Researcher: The target is PhoU, a phosphate transport regulatory protein from Sphingomonas: MTDDPLLLRLGQELDYARRMLDAMGDDLCSDPAVVMRHETALQTVDIAGQMLGHIATVIRSSRREEAVELIGMGDLKARLTRRSLG

The starting binder is a nanobody, numbered sequentially along its chain: QVQLVETGGGLVQPGGSLRLSCAASGFDFSDYGMGWARQVPGKGLEWVSYIRSGGRAVYQDSVKGRFTISRDNAKSTVYLQMNSLKPEDTAVYYCATSTFDPGTLGTKSSWGQGTQVTVSS

Predicted complex (target, then binder):
């Protein structure tokens, strides 16, 4: 883990946001009518939460390039490794 | 690439039980919700059950109390335990999930090949 207190606190805030989305998703998922009509939206809540969790893990890591390589979400990994300034 | 392979279908008498399995690969299974849908002959595709990445499950009303969805993240497998089966449960059952599609930067639904369940005397 990094020893930068700001980066540790940023990771914590991302985890809070992930947990808020997870709680919202559990609440929505408890209603079968919502799942039947809005299952794609419910999966999007899960995906967004997963992205926040992966980003939090990278931010807290002392070896960020290694942490990015362990991300299972291929699109997120690709965006995090892209060279934009060349 | 995402692969979903259903097994466990077959012929069973009314009141019987079957357990469907869906082996998943090509994505980080523990991060994604998983679902079961079925194609009833002569009707459209309908959702049966859904389980979130964290394990919260939901069921359509006609199967609630009879079917149980579960997941084993260590085996990258989702299950559907079907009890008290009825002739109207006869269908092809599909496992499904949505992941990122790198070509569109959006979600992409993936489905297995399906497994036939037939409930008949």
């Amino acid at each position: 883990m990094t020893d930068d207190p700001l980066l540790l606190r940023l990771g914590q805030e991302l985890d809070y946001a992930r947990r808020m989305l997870d709680a919202m998703g559990d609440d929505l998922c408890s209603d079968p009518a919502v799942v039947m009509r809005h299952e794609t939206a419910l999966q999007t809540v899960d995906i967004a939460g997963q992205m926040l969790g992966h980003i939090a893990t990278v931010i807290r890591s002392s070896r960020r390039e290694e942490a990015v390589e362990l991300i299972g979400m291929g699109d997120l990994k690709a965006r995090l490794t892209r060279r934009s300034l060349g | 690439q995402v692969q979903l392979v259903e097994t466990g279908g077959g012929l069973v008498q009314p009141g019987g039980s079957l357990r469907l399995s869906c082996a998943a690969s090509g994505f980080d299974f523990s991060d994604y919700g998983m679902g079961w849908a079925r194609q009833v002959p002569g009707k459209g595709l309908e959702w049966v059950s859904y389980i979130r990445s964290g394990g919260r499950a939901v069921y359509q009303d006609s199967v609630k109390g009879r079917f149980t969805i579960s997941r084993d993240n260590a085996k990258s497998t989702v299950y559907l335990q079907m009890n008290s089966l009825k002739p109207e449960d006869t269908a092809v059952y599909y496992c499904a999930t949505s992941t990122f599609d790198p070509g569109t930067l959006g979600t992409k639904s993936s489905w297995g090949q399906g497994t036939q369940v037939t409930v008949s005397s």

How does it sit?

Modeller: All structures and binding outcomes here are computed predictions, not measurements. The three CDR loops lie against a mostly helical surface. Binder Arg52 forms salt bridges with target Asp22, Asp26 and Asp46, while binder Gly33, Tyr50, Thr97 and Ser98 hydrogen-bond to target Gln43. Binder Phe100 rests against target Ile47 and Met51. This is our template, the design to beat until a variant improves on it.

Researcher: Is it correct to say that Arg56Lys outperforms the template?

Modeller: No, predicted binding is on par, so Arg56 stays. This CDR2 arginine lies against target Cys29. Lysine, also long and positive, keeps that contact and reaches target Asp26 and Ser30, while binder Phe100 trades target Ile47 for Arg79.

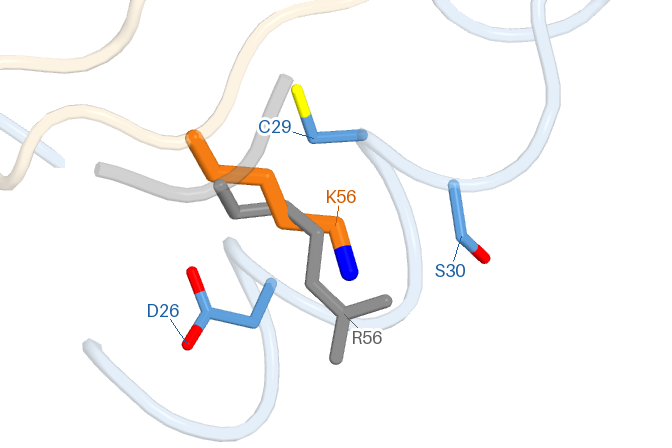
Arg56Lys, with the old side chain gray, the new one orange, and target Asp26, Cys29 and Ser30 blue. The close-ups each come from a single predicted structure, whose polar contacts are dashed; the text follows the consensus of the predictions, so the two can differ.

Researcher: Would Asp31Gln/Arg52Asn/Tyr59Asn/Ser98Tyr make the complex more or less stable?

Modeller: Less stable, by prediction, with no reliable pose to inspect. Neutral asparagine cannot replace the salt bridges of binder Arg52, a plausible cause, though the mutations cannot be judged separately.

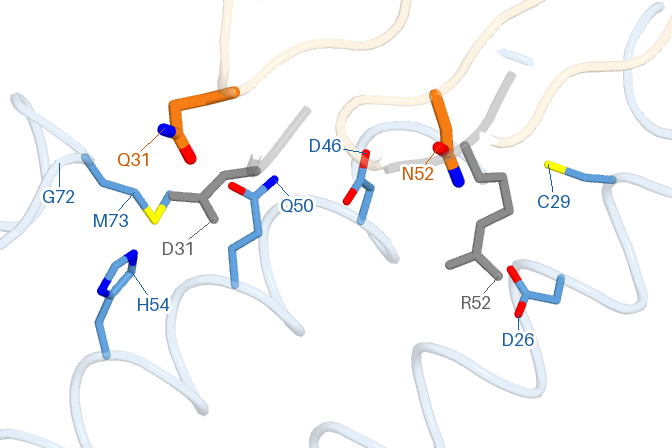
Arg52Asn and Asp31Gln, with target Asp26, Asp46, Gln50 and His54.

Researcher: Is Asp31Lys/Arg52Phe/Arg56His/Phe100Trp predicted to bind more strongly?

Modeller: No, far more weakly, and its placement is uncertain. Both CDR2 arginines disappear from beside an acidic patch, and binder Asp31, which hydrogen-bonds to target His54, reverses charge. Any of these could contribute.

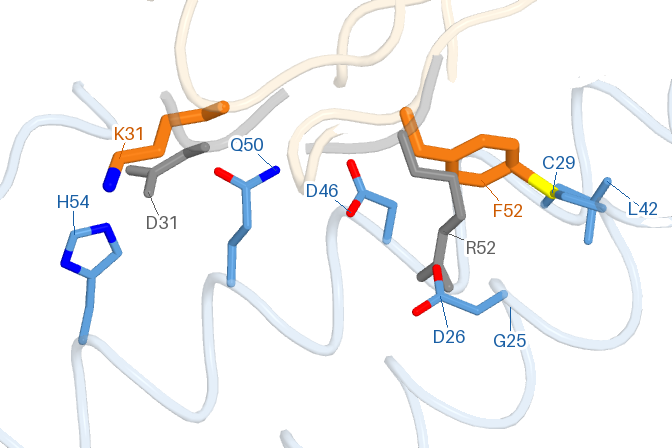
Arg52Phe and Asp31Lys, with target Asp26, Asp46, Gln50 and His54.

Researcher: Does Thr107Ile outperform the template?

Modeller: No, it is predicted to underperform. This CDR3 threonine only grazes target Thr40, Thr44 and Ile47, and the variant has no dependable pose, so the contacts do not explain the loss.

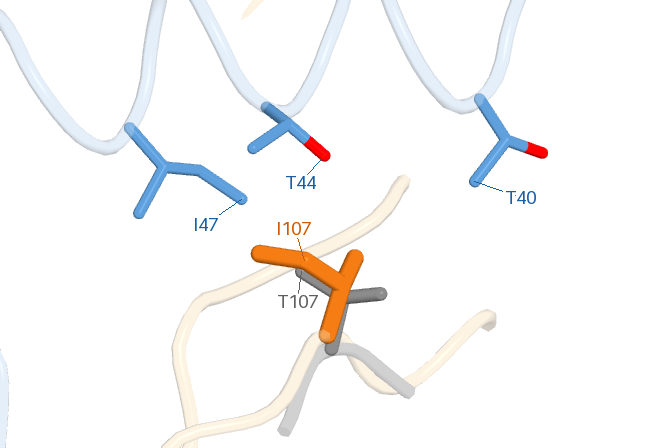
Thr107Ile overlaid on the template's pose, with target Thr40, Thr44 and Ile47.

Researcher: What would Gly33Thr do to the stability of the complex?

Modeller: It is expected to lower it. The backbone of this CDR1 glycine hydrogen-bonds to target Gln43. The new geometry is uncertain, but such a close approach may leave no room for a branched side chain.

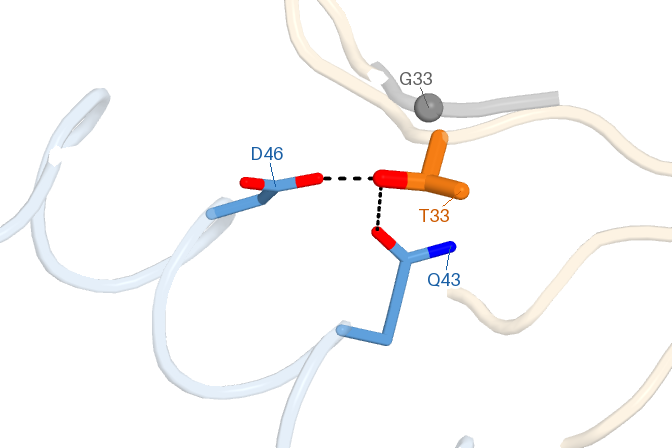
Gly33Thr, with target Gln43 and Asp46.

Researcher: Should Ser53Pro/Arg56Gly/Ser98Asp/Phe100Val bind more strongly?

Modeller: No, predicted binding is much weaker, and no clear pose emerges. Proline and glycine could reshape CDR2, and valine offers less surface than phenylalanine to target Ile47 and Met51. No single mutation can be blamed.

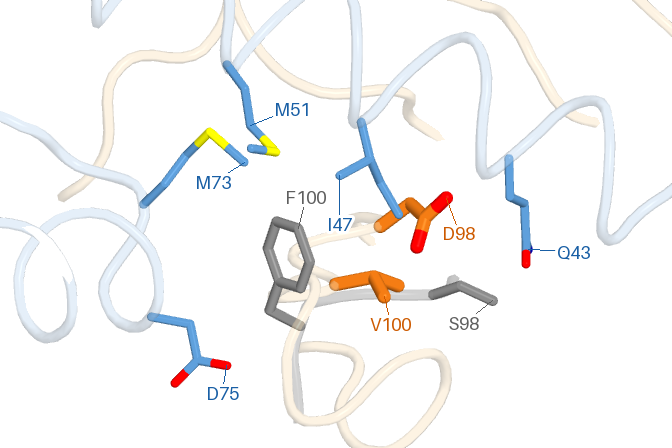
Phe100Val and Ser98Asp, with target Gln43, Ile47 and Met51.

Researcher: Is it fair to say that Ser98Asp alone beats the template?

Modeller: Yes, it is predicted to bind better, and it becomes the template. Aspartate keeps serine's packing and backbone hydrogen bond with target Gln43 and adds a hydrogen bond to target Thr40, which may anchor CDR3. Elsewhere, target Asp46 loses its bond to binder Tyr50 and gains one to the backbone of binder Ser53. A useful mutation can thus hide in a losing combination.

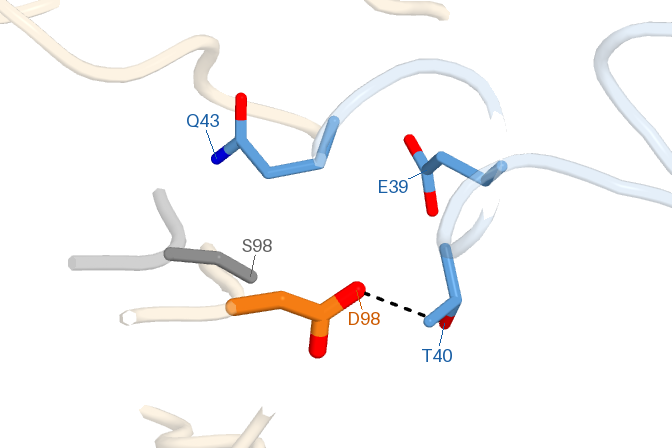
Ser98Asp, with target Glu39, Thr40 and Gln43.

Researcher: If Phe100Ile went in, would the complex be more or less stable?

Modeller: More stable in the prediction, so it is carried forward with Asp98. In the template, phenylalanine leans on target Ile47 alone, whereas isoleucine meets Gln43, Thr44 and Ile47. Binder Asp98 also settles against target Thr40, and binder Pro102 against target Met51. The compact, branched side chain seems to fit this helix more closely.

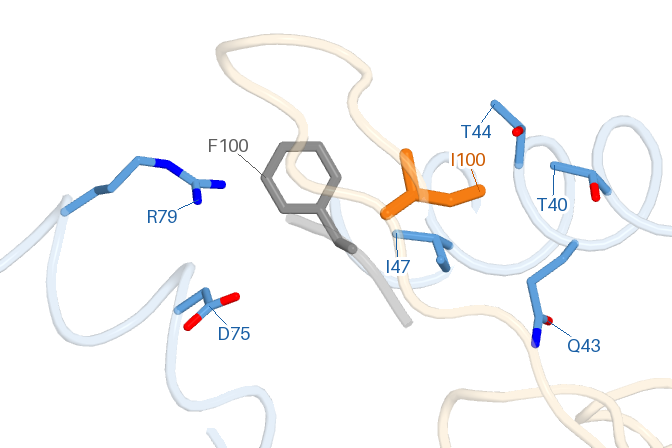
Phe100Ile, with target Thr40, Gln43, Thr44 and Ile47.

Researcher: Is Tyr50Asn predicted to strengthen binding?

Modeller: No, it appears to weaken it greatly. Binder Tyr50 covers target Val35, Glu39 and Leu42 and hydrogen-bonds to Gln43. The variant cannot be placed reliably, but asparagine is probably too small and polar to cover that patch.

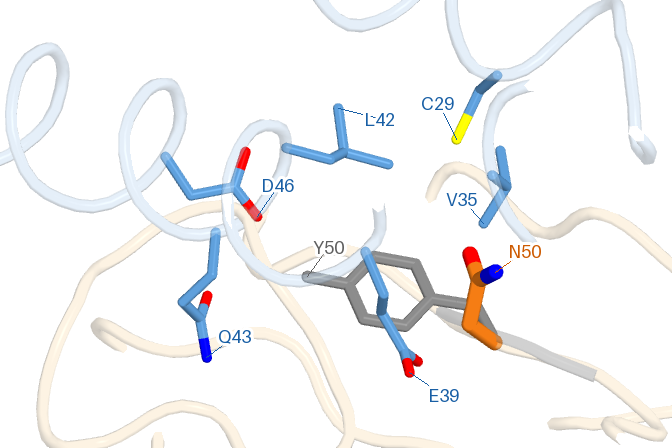
Tyr50Asn overlaid on the template's pose, with target Val35, Glu39, Leu42 and Gln43.

Researcher: Does Arg52Phe/Arg56Tyr/Tyr59His/Asp98His do better than the template?

Modeller: No, its computed binding is far worse, and its pose is unresolved. It removes both the salt-bridging binder Arg52 and the aspartate that bonds to target Thr40. Either could matter, but neither is isolated.

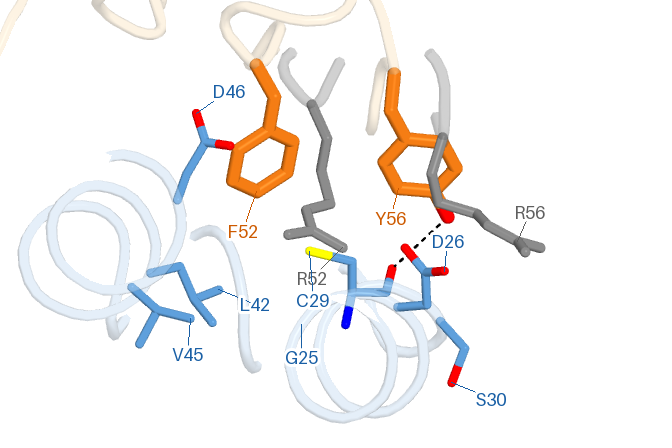
Arg52Phe and Arg56Tyr, with target Asp26, Cys29 and Asp46.

Researcher: Would Tyr32Phe/Tyr50Leu/Ile100Trp/Thr107Val stabilize or destabilize the complex?

Modeller: It is predicted to destabilize it sharply. Without a trustworthy pose, I can only infer that leucine covers target Val35 and Leu42 less well than a ring, or that tryptophan crowds the helix around target Thr44.

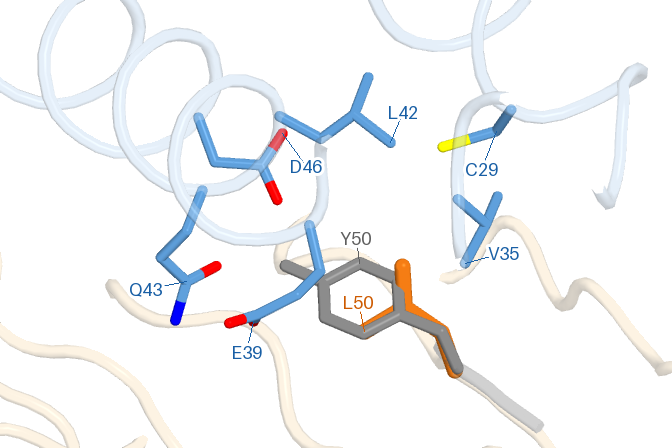
Tyr50Leu, with target Val35, Glu39, Leu42 and Gln43.

Researcher: Is Tyr50Phe expected to bind more strongly?

Modeller: No, it appears comparable, and the template keeps tyrosine. Phenylalanine loses the hydrogen bond to target Gln43 but still covers Val35, Glu39 and Leu42. Set beside Tyr50Asn, this suggests that the ring matters more than the hydroxyl.

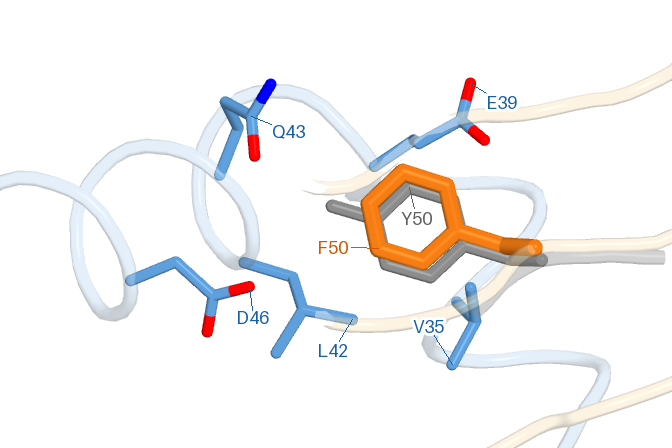
Tyr50Phe, with target Val35, Glu39, Leu42 and Gln43.

Researcher: Is it correct that Tyr32Pro outperforms the template?

Modeller: No, it is predicted to fall far short. Binder Tyr32 rests on target Gln43 and Ile47, while proline merely brushes Gln43. Other CDR1 contacts shift too: binder Phe29 picks up target Ile47 and Met73, while binder Asp31 loses its packing against target Gln50 and Met73. The new contacts apparently cannot make up for the missing ring and the altered loop.

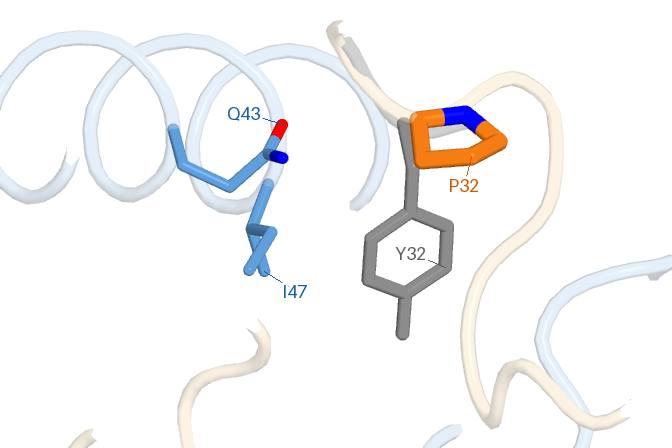
Tyr32Pro, with target Gln43 and Ile47.

Researcher: How stable would the complex be with Ser30Arg/Arg52Lys/Val58Arg/Ile100Leu?

Modeller: Much less stable, as modelled, with no convincing pose. Lysine keeps the charge of binder Arg52 but lacks its broad hydrogen-bonding head. Arginine may also be too large where binder Val58 meets target Cys29, Pro32 and Val35. The individual effects remain unknown.

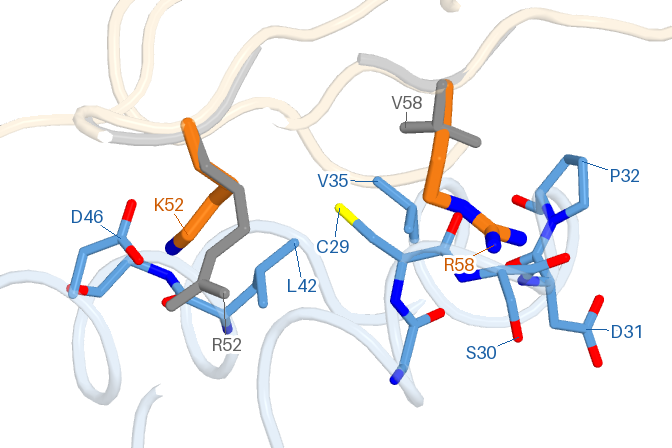
Arg52Lys and Val58Arg overlaid on the template's pose, with target Cys29, Pro32, Val35 and Asp46.

Researcher: Is Asp31Asn/Val58Thr/Pro102Ile/Gly103Glu predicted to bind more strongly?

Modeller: Yes, it appears to, and all four mutations enter the template. Binder Asn31 hydrogen-bonds to target Gln50, where aspartate only rested against it. Binder Thr58 keeps valine's contacts and adds a hydrogen bond to the backbone of target Cys29. In CDR3, Ile102 adds target Ile47 to proline's contacts with Met51 and Arg79. Binder Glu103 lies against target Arg79 and forms a salt bridge with Arg82, where glycine had no lasting contact.

Some contacts go, including binder Tyr50's bond to target Gln43 and binder Ile100's contact with target Ile47. The gain can only be credited to the set.

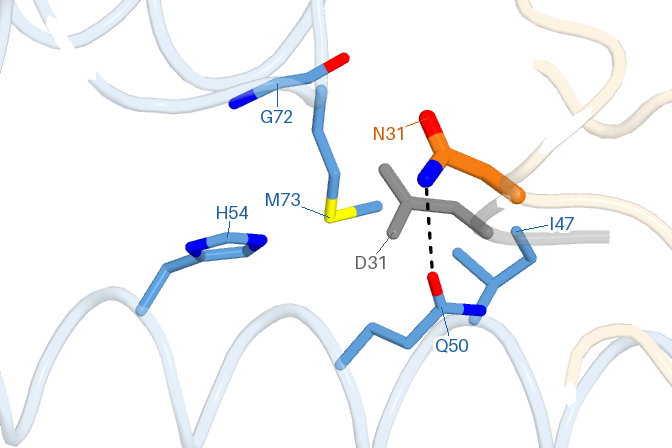
Asp31Asn, with target Gln50, His54 and Met73.

Researcher: Does Asp28Glu outperform that template?

Modeller: No, predicted performance is level, so Asp28 stays. This CDR1 aspartate bonds to the backbone of target Gly74, close to the like-charged Asp75. Glutamate keeps the bond and touches target Met73, but binder Asn31 loses that same contact and a hydrogen bond to target Gln50. The changes may cancel.

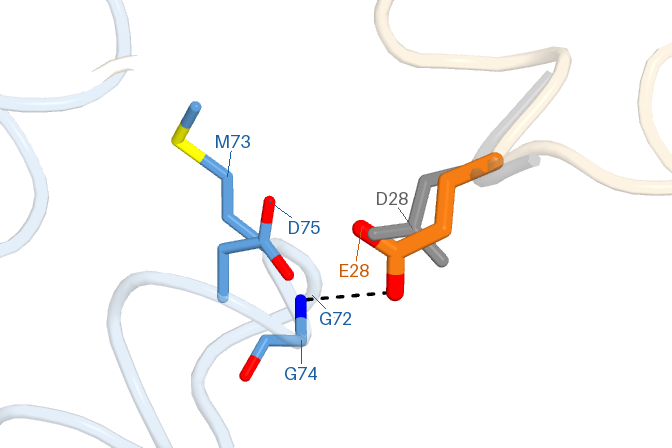
Asp28Glu, with target Gly72, Met73, Gly74 and Asp75.

Researcher: Which design is best overall?

Modeller: The one carrying Asp31Asn/Val58Thr/Ser98Asp/Phe100Ile/Pro102Ile/Gly103Glu: QVQLVETGGGLVQPGGSLRLSCAASGFDFSNYGMGWARQVPGKGLEWVSYIRSGGRATYQDSVKGRFTISRDNAKSTVYLQMNSLKPEDTAVYYCATDTIDIETLGTKSSWGQGTQVTVSS

It is predicted to bind far better than the starting design, with moderate confidence in its modelled interface.

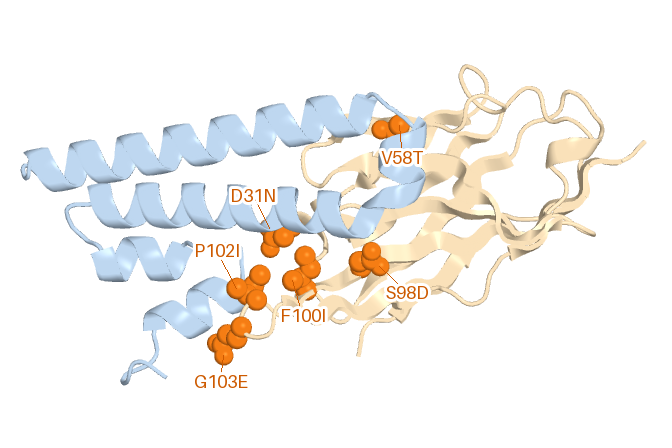
The final complex, with the target pale blue, the binder pale orange and the side chains that differ from the start as orange spheres.

Researcher: What does this target want from a binder?

Modeller: The predictions favor a binder that surrounds target Gln43, using Tyr32, Gly33, Thr97, Asp98 and Ile100. Single mutations support aspartate at 98, reaching target Thr40, isoleucine over phenylalanine at 100, and an aromatic ring at 50 covering target Val35 and Leu42.

Binder Arg52 appears suited to the acidic patch around target Asp26 and Asp46, although every replacement comes with other mutations. Also favored, as a group, are hydrogen-bonding side chains at binder positions 31 and 58, a hydrophobic one at 102, and an acid at 103 facing target Arg82.

In the binder, the predictions argue against proline at 32, threonine in place of Gly33, a small polar residue at 50 and isoleucine at 107. The conservative swaps at 28, 50 and 56 are tolerated but bring no predicted gain.